Tuning a minibinder against UreD

The target was urease accessory protein UreD from Gammaproteobacteria: MHGTVLPPLKKGWQATLDLRFHQAGGKTVLASAQHVGPLTVQRPFYPEEETCHLYLLHPPGGIVGGDELTISAQLAPGCHTLITMPGASKFYRSSGAQALVRQQLTLAPQATLEWLPQDAIFFPGANARLFTTFHLCASSRLLAWDLLCLGRPVIGETFSHGTLSNRLEVWGGR

The starting design was a 65-residue minibinder: MVVYEVKVGADSELFKKRLERLKEQFPGNRKIIPVIVDFEEEDFRYVLDLIVDEKGNIKVKEKLS

Every structure here, and every gain, loss or tie in binding, was computed rather than measured.

The first variant was F39L. The binder's Phe39 lay against the target's Leu136, Cys137, Ala138, Gly172 and Gly173, with a backbone hydrogen bond to Ser140. With this mutation, the binder was predicted to bind equally well. Leucine kept only Leu136, Cys137 and Gly172, so the full ring seemed dispensable. The starting design remained the current lead.

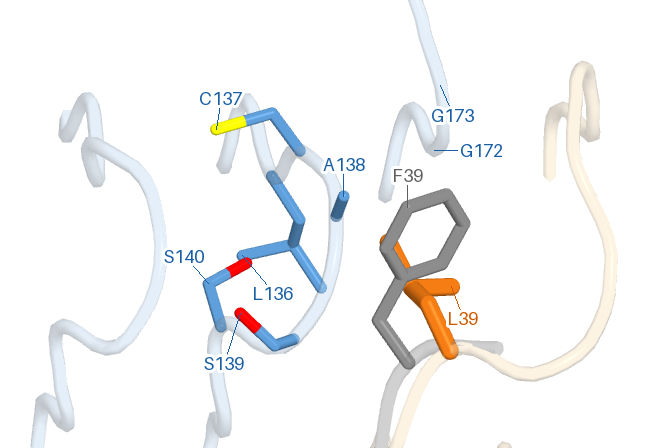
F39L near the target's Leu136, Cys137 and Gly172, with the old side chain gray, the new one orange and target residues blue. Here and below, any dashes link polar atoms that lie close in one sampled model; a bond that most other predictions lack is treated as absent in the text.

Next came V52D, at a strand valine that touched the target's Leu150, Phe159 and Leu164. In the model, this left the binder far worse at binding. No reliable pose emerged, but a carboxylate would probably pay dearly for shedding water among three hydrophobic side chains.

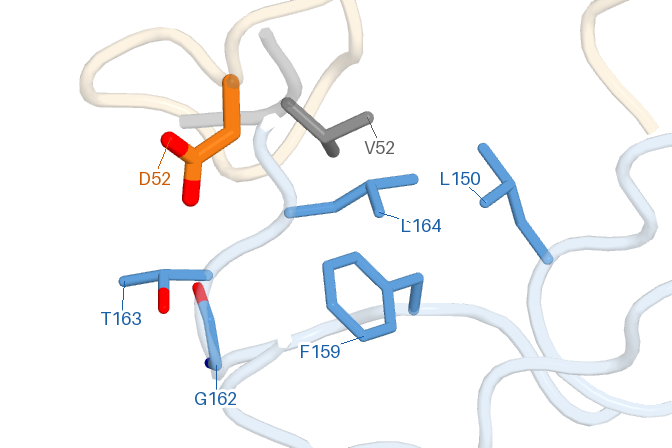
V52D beside the target's Leu150, Phe159 and Leu164.

On the same strand, L50N replaced a leucine that rested on the target's Leu148 and paired its backbone with Asn166. This variant was expected to bind more weakly than the current lead. Asparagine held the backbone bond but lost Leu148. The pose shifted, and the binder's Arg30 lost its salt bridge to the target's Asp119, suggesting that the leucine helped seat neighboring residues too.

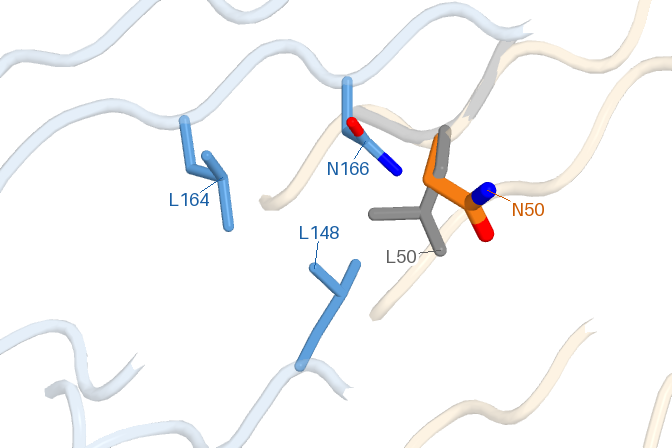
L50N with the target's Leu148 and Asn166.

R18K, F26H and D43Q came together. The binder's Arg18 formed salt bridges with the target's Glu48 and Glu114 and touched Leu116 and Leu143; Phe26 met target Leu147, and Asp43 grazed target residues 172 to 174. The prediction for the trio was unchanged binding. Lysine kept only the Glu114 bridge and histidine left Leu147, while glutamine settled against Gly173 and Arg174. Losses and gains may have canceled.

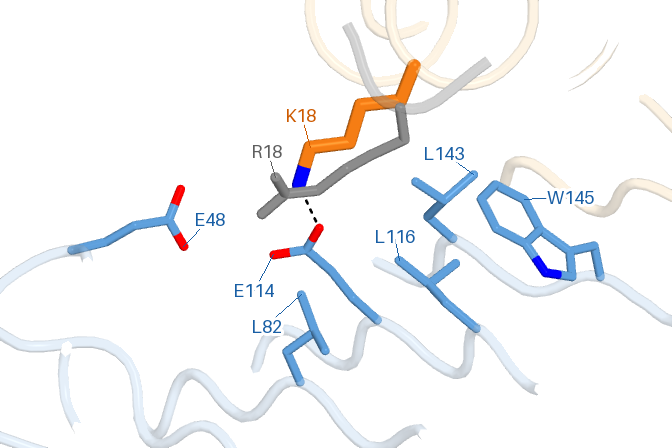
R18K near the target's Glu48, Glu114, Leu116 and Leu143.

K31I altered a strand lysine that leaned on the target's Leu148 and hydrogen-bonded to its backbone. Once it was made, the binder was predicted to bind better. Isoleucine kept both interactions and also reached Leu150. A branched hydrophobic side chain, at home in a strand, probably suited these two leucines better than a flexible, charged one. This variant became the current lead.

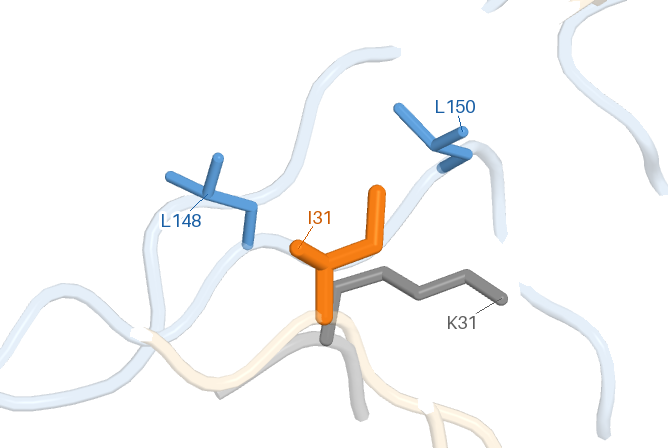
K31I beside the target's Leu148 and Leu150.

E54S changed a loop glutamate that only brushed the target's Ser160, His161 and Gly162. In the model, the binder came out no better or worse. Serine was just as peripheral, so there was apparently little to lose.

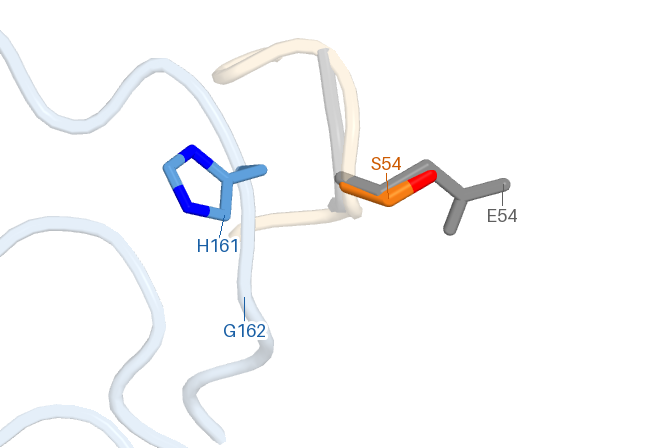
E54S near the target's His161 and Gly162.

F15N, L22A and V35I followed. Phe15 covered the target's Thr112, Glu114, Leu142 and Leu143, helix residue Leu22 met its Trp145 and Leu147, and Val35 sat on its Ala144. The variant's computed binding was on par with the current lead. Asparagine kept only Leu143 and alanine made no lasting contact, while isoleucine added Leu142 and Leu168. Either the lost packing mattered little or the extra packing offset it.

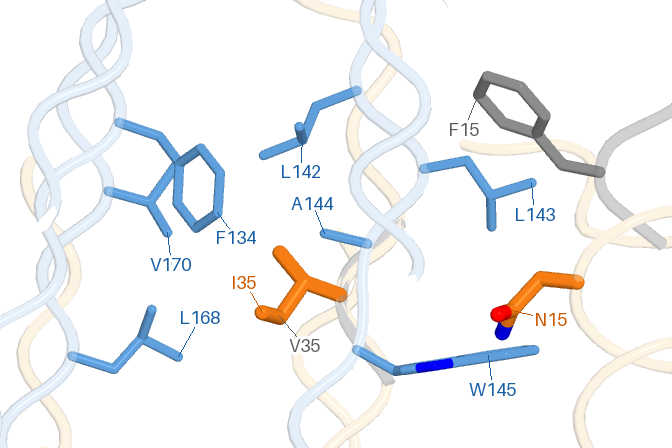
V35I and F15N around the target's Leu142, Leu143, Ala144 and Leu168.

V52L returned to the valine among the target's Leu150, Phe159 and Leu164. The forecast was no difference in binding. Leucine kept the first two and the backbone bond to Leu164. Unlike aspartate, it presumably preserved the oily character of the site.

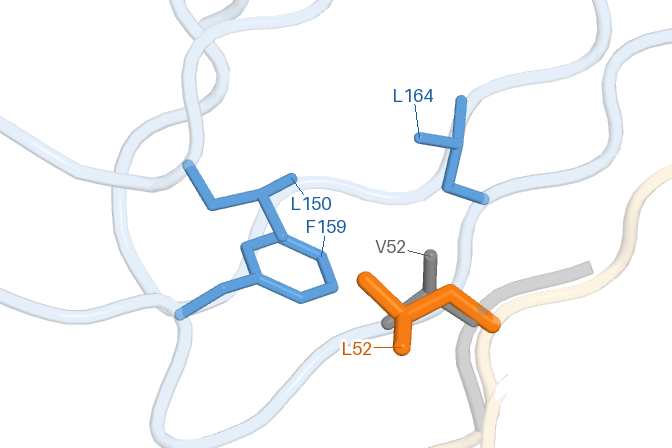
V52L with the target's Leu150, Phe159 and Leu164.

Then came L14V, F39E and E54R. Leu14 and Glu54 hardly met the target, whereas Phe39 filled its patch around target Leu136. With all three made, predicted binding stayed level. Valine had no stable contact and arginine remained marginal. Glutamate traded the patch for the target's Ser139 and Arg141, whose positive charge may have accommodated it, and kept a backbone bond to Ser140.

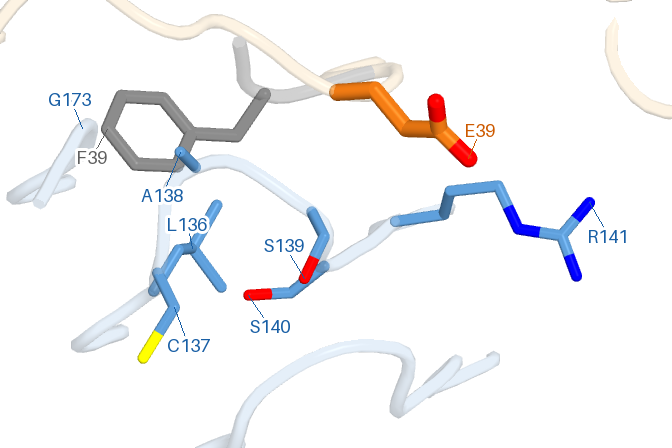
F39E near the target's Leu136, Ser139, Ser140 and Arg141.

F44Y added a hydroxyl to a strand phenylalanine lying over the target's Val170 and Gly172. In the model, the binder appeared to bind worse. Tyrosine retained both contacts and added Trp171, so the contacts did not explain the decline. The hydroxyl may have been awkward in a largely nonpolar spot.

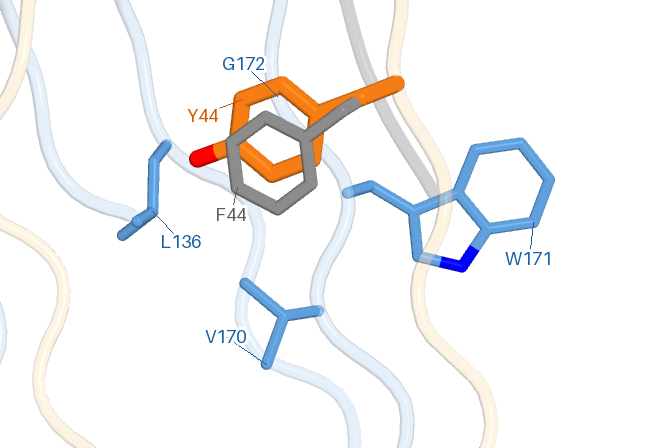
F44Y over the target's Val170, Trp171 and Gly172.

F15G removed the ring that spanned the target's Thr112, Glu114, Leu142 and Leu143. This variant was expected to match the current lead. Glycine only skimmed Leu143, while the binder's Leu14 picked up Glu114. Despite its broad footprint, the ring evidently contributed little that could not be replaced.

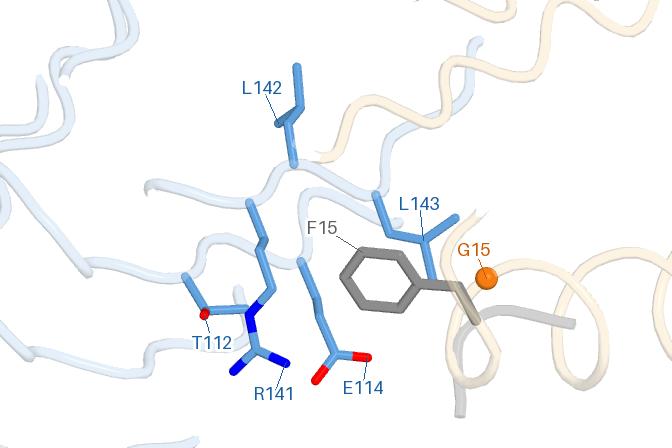
F15G near the target's Thr112, Glu114, Leu142 and Leu143.

D38R, F39M and V52T were combined. Asp38 lay against the target's Arg141, Phe39 by its Leu136, and Val52 in the cluster around its Phe159. The computed verdict was unchanged binding. Arginine brought like charges together, but methionine covered most of the old patch. Threonine lost Leu150, kept Phe159 and Leu164, and added a hydrogen bond to the Leu164 backbone. Being uncharged and shaped like valine probably helped it fit.

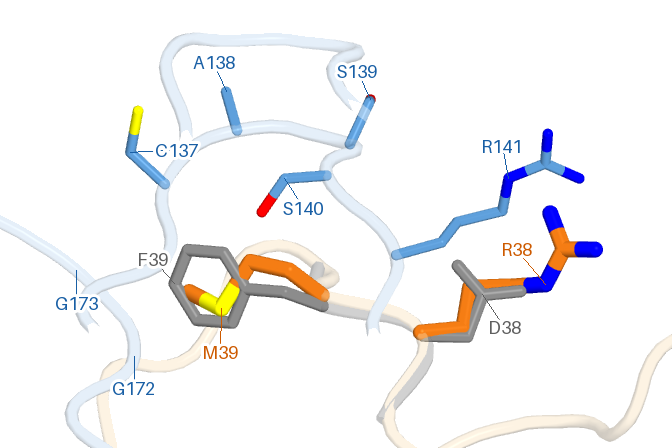
F39M and D38R near the target's Cys137, Ser140 and Arg141.

The next set was E40G, R45K and I51K. Glu40 grazed the target's Ala138 and Ser139, and Ile51 its Leu164 and Ser165. Arg45 bridged to target Glu169 and lay on Trp171, close to the similarly charged Arg167. With these mutations, the binder was predicted to bind far better. Lys45 lost the salt bridge but stayed on Trp171 and near Arg167, Lys51 settled on Ser165, and Gly40 remained peripheral. These modest changes did not explain the gain, and no single mutation could be credited. All three joined K31I in the current lead.

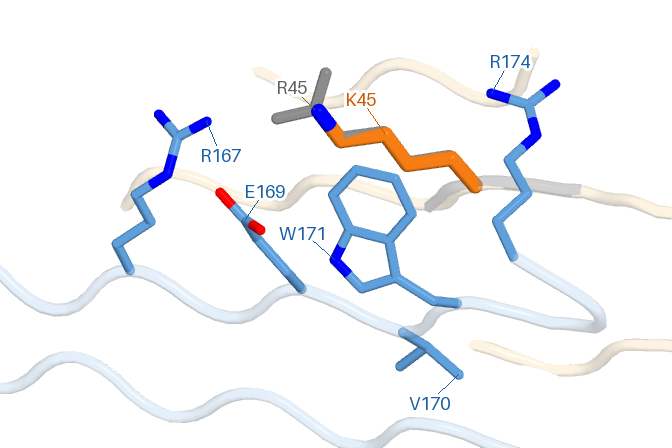
R45K beside the target's Arg167, Glu169 and Trp171.

F26Y modified a loop phenylalanine that now touched the target's Trp145 and Leu147. In the model, this weakened binding. Tyrosine hydrogen-bonded to Gln118 and met Asp119, keeping Leu147 but leaving Trp145. The polar contacts perhaps failed to repay the lost packing, although histidine had been tolerated here alongside other mutations in an earlier design.

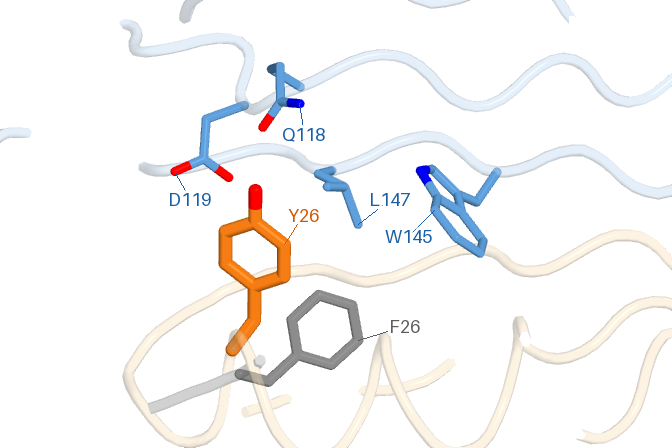
F26Y among the target's Gln118, Asp119, Trp145 and Leu147.

F44L revisited the ring over the target's Val170 and Gly172. This variant was expected to bind far more weakly than the current lead. Leucine kept the backbone bond to Gly172 but lost its packing on both residues. Glycine leaves a flat opening on a strand, which a ring can probably cover as leucine cannot. Together with the tyrosine result, this pointed to a flat, wholly nonpolar side chain.

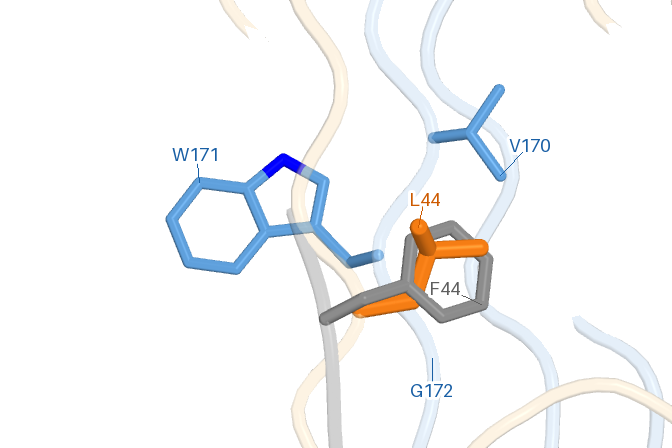
F44L over the target's Val170, Trp171 and Gly172.

E54D shortened a glutamate whose backbone now bonded to the target's Gly162. The prediction was no change in binding. Aspartate lost that bond and only brushed the target's loop, consistent with an undemanding position.

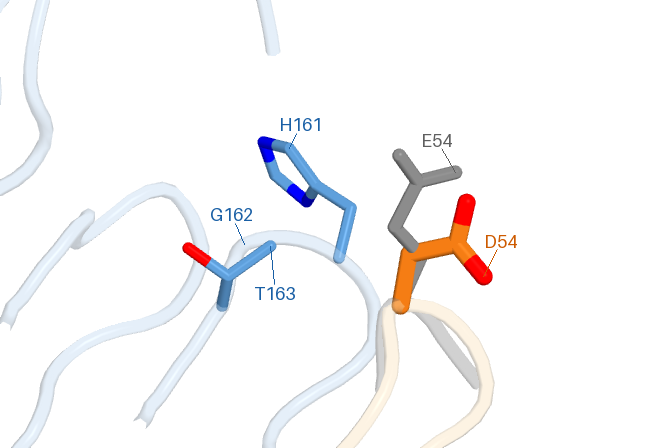
E54D near the target's His161, Gly162 and Thr163.

L19I, V35M and V47I were made together. Leu19 touched the target's Leu143, Val35 its Leu142 and Ala144, and Val47 its Glu169. With this set in place, predicted binding fell. Both isoleucines kept their partners, while methionine left Leu142 and reached Phe134, Trp145 and Leu168. It may have crowded the site or supported the strand less well than a branched residue, but its effect was not isolated.

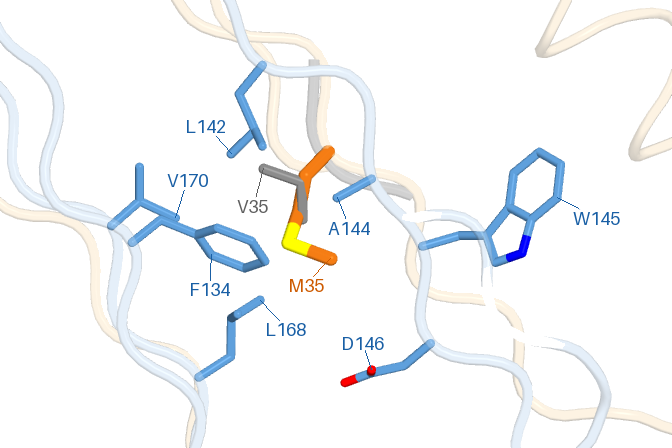
V35M among the target's Phe134, Ala144, Trp145 and Leu168.

The best design overall carried K31I, E40G, R45K and I51K. It had a confidently modeled interface and was predicted to bind far better than the start: MVVYEVKVGADSELFKKRLERLKEQFPGNRIIIPVIVDFGEEDFKYVLDLKVDEKGNIKVKEKLS

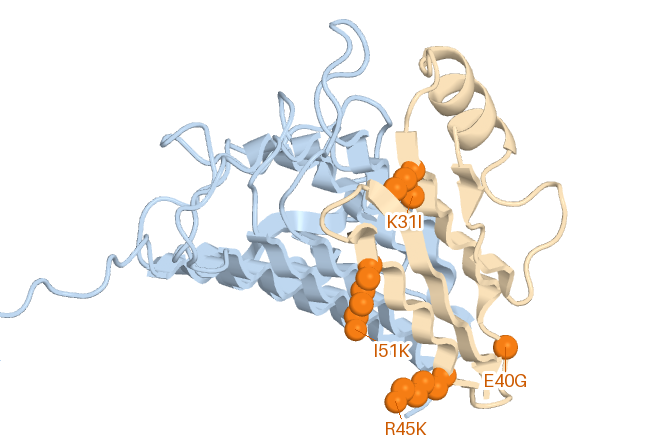
The final complex, with the target pale blue, the binder pale orange and side chains that differ from the start as orange spheres.

Taken together, the predictions favored a binder whose strands paired backbone to backbone with two target strands, roughly Ser140 to Leu148 and Leu164 to Gly172, and covered their nonpolar faces. They favored phenylalanine at binder position 44, over target Val170 and Gly172. Against the target's Leu148, Leu150, Phe159 and Leu164, they favored isoleucine at 31, leucine at 50 and an uncharged residue such as valine or leucine at 52. Phenylalanine at 26 and a branched residue at 35 were the safer choices, and Gly40, Lys45 and Lys51 were supported only as a set. Binder positions 15, 39 and 54 were forgiving.

The predictions argued against aspartate at 52, asparagine at 50, tyrosine at 26 or 44, and leucine at 44. A larger footprint or an extra hydrogen bond was no guarantee of better computed binding.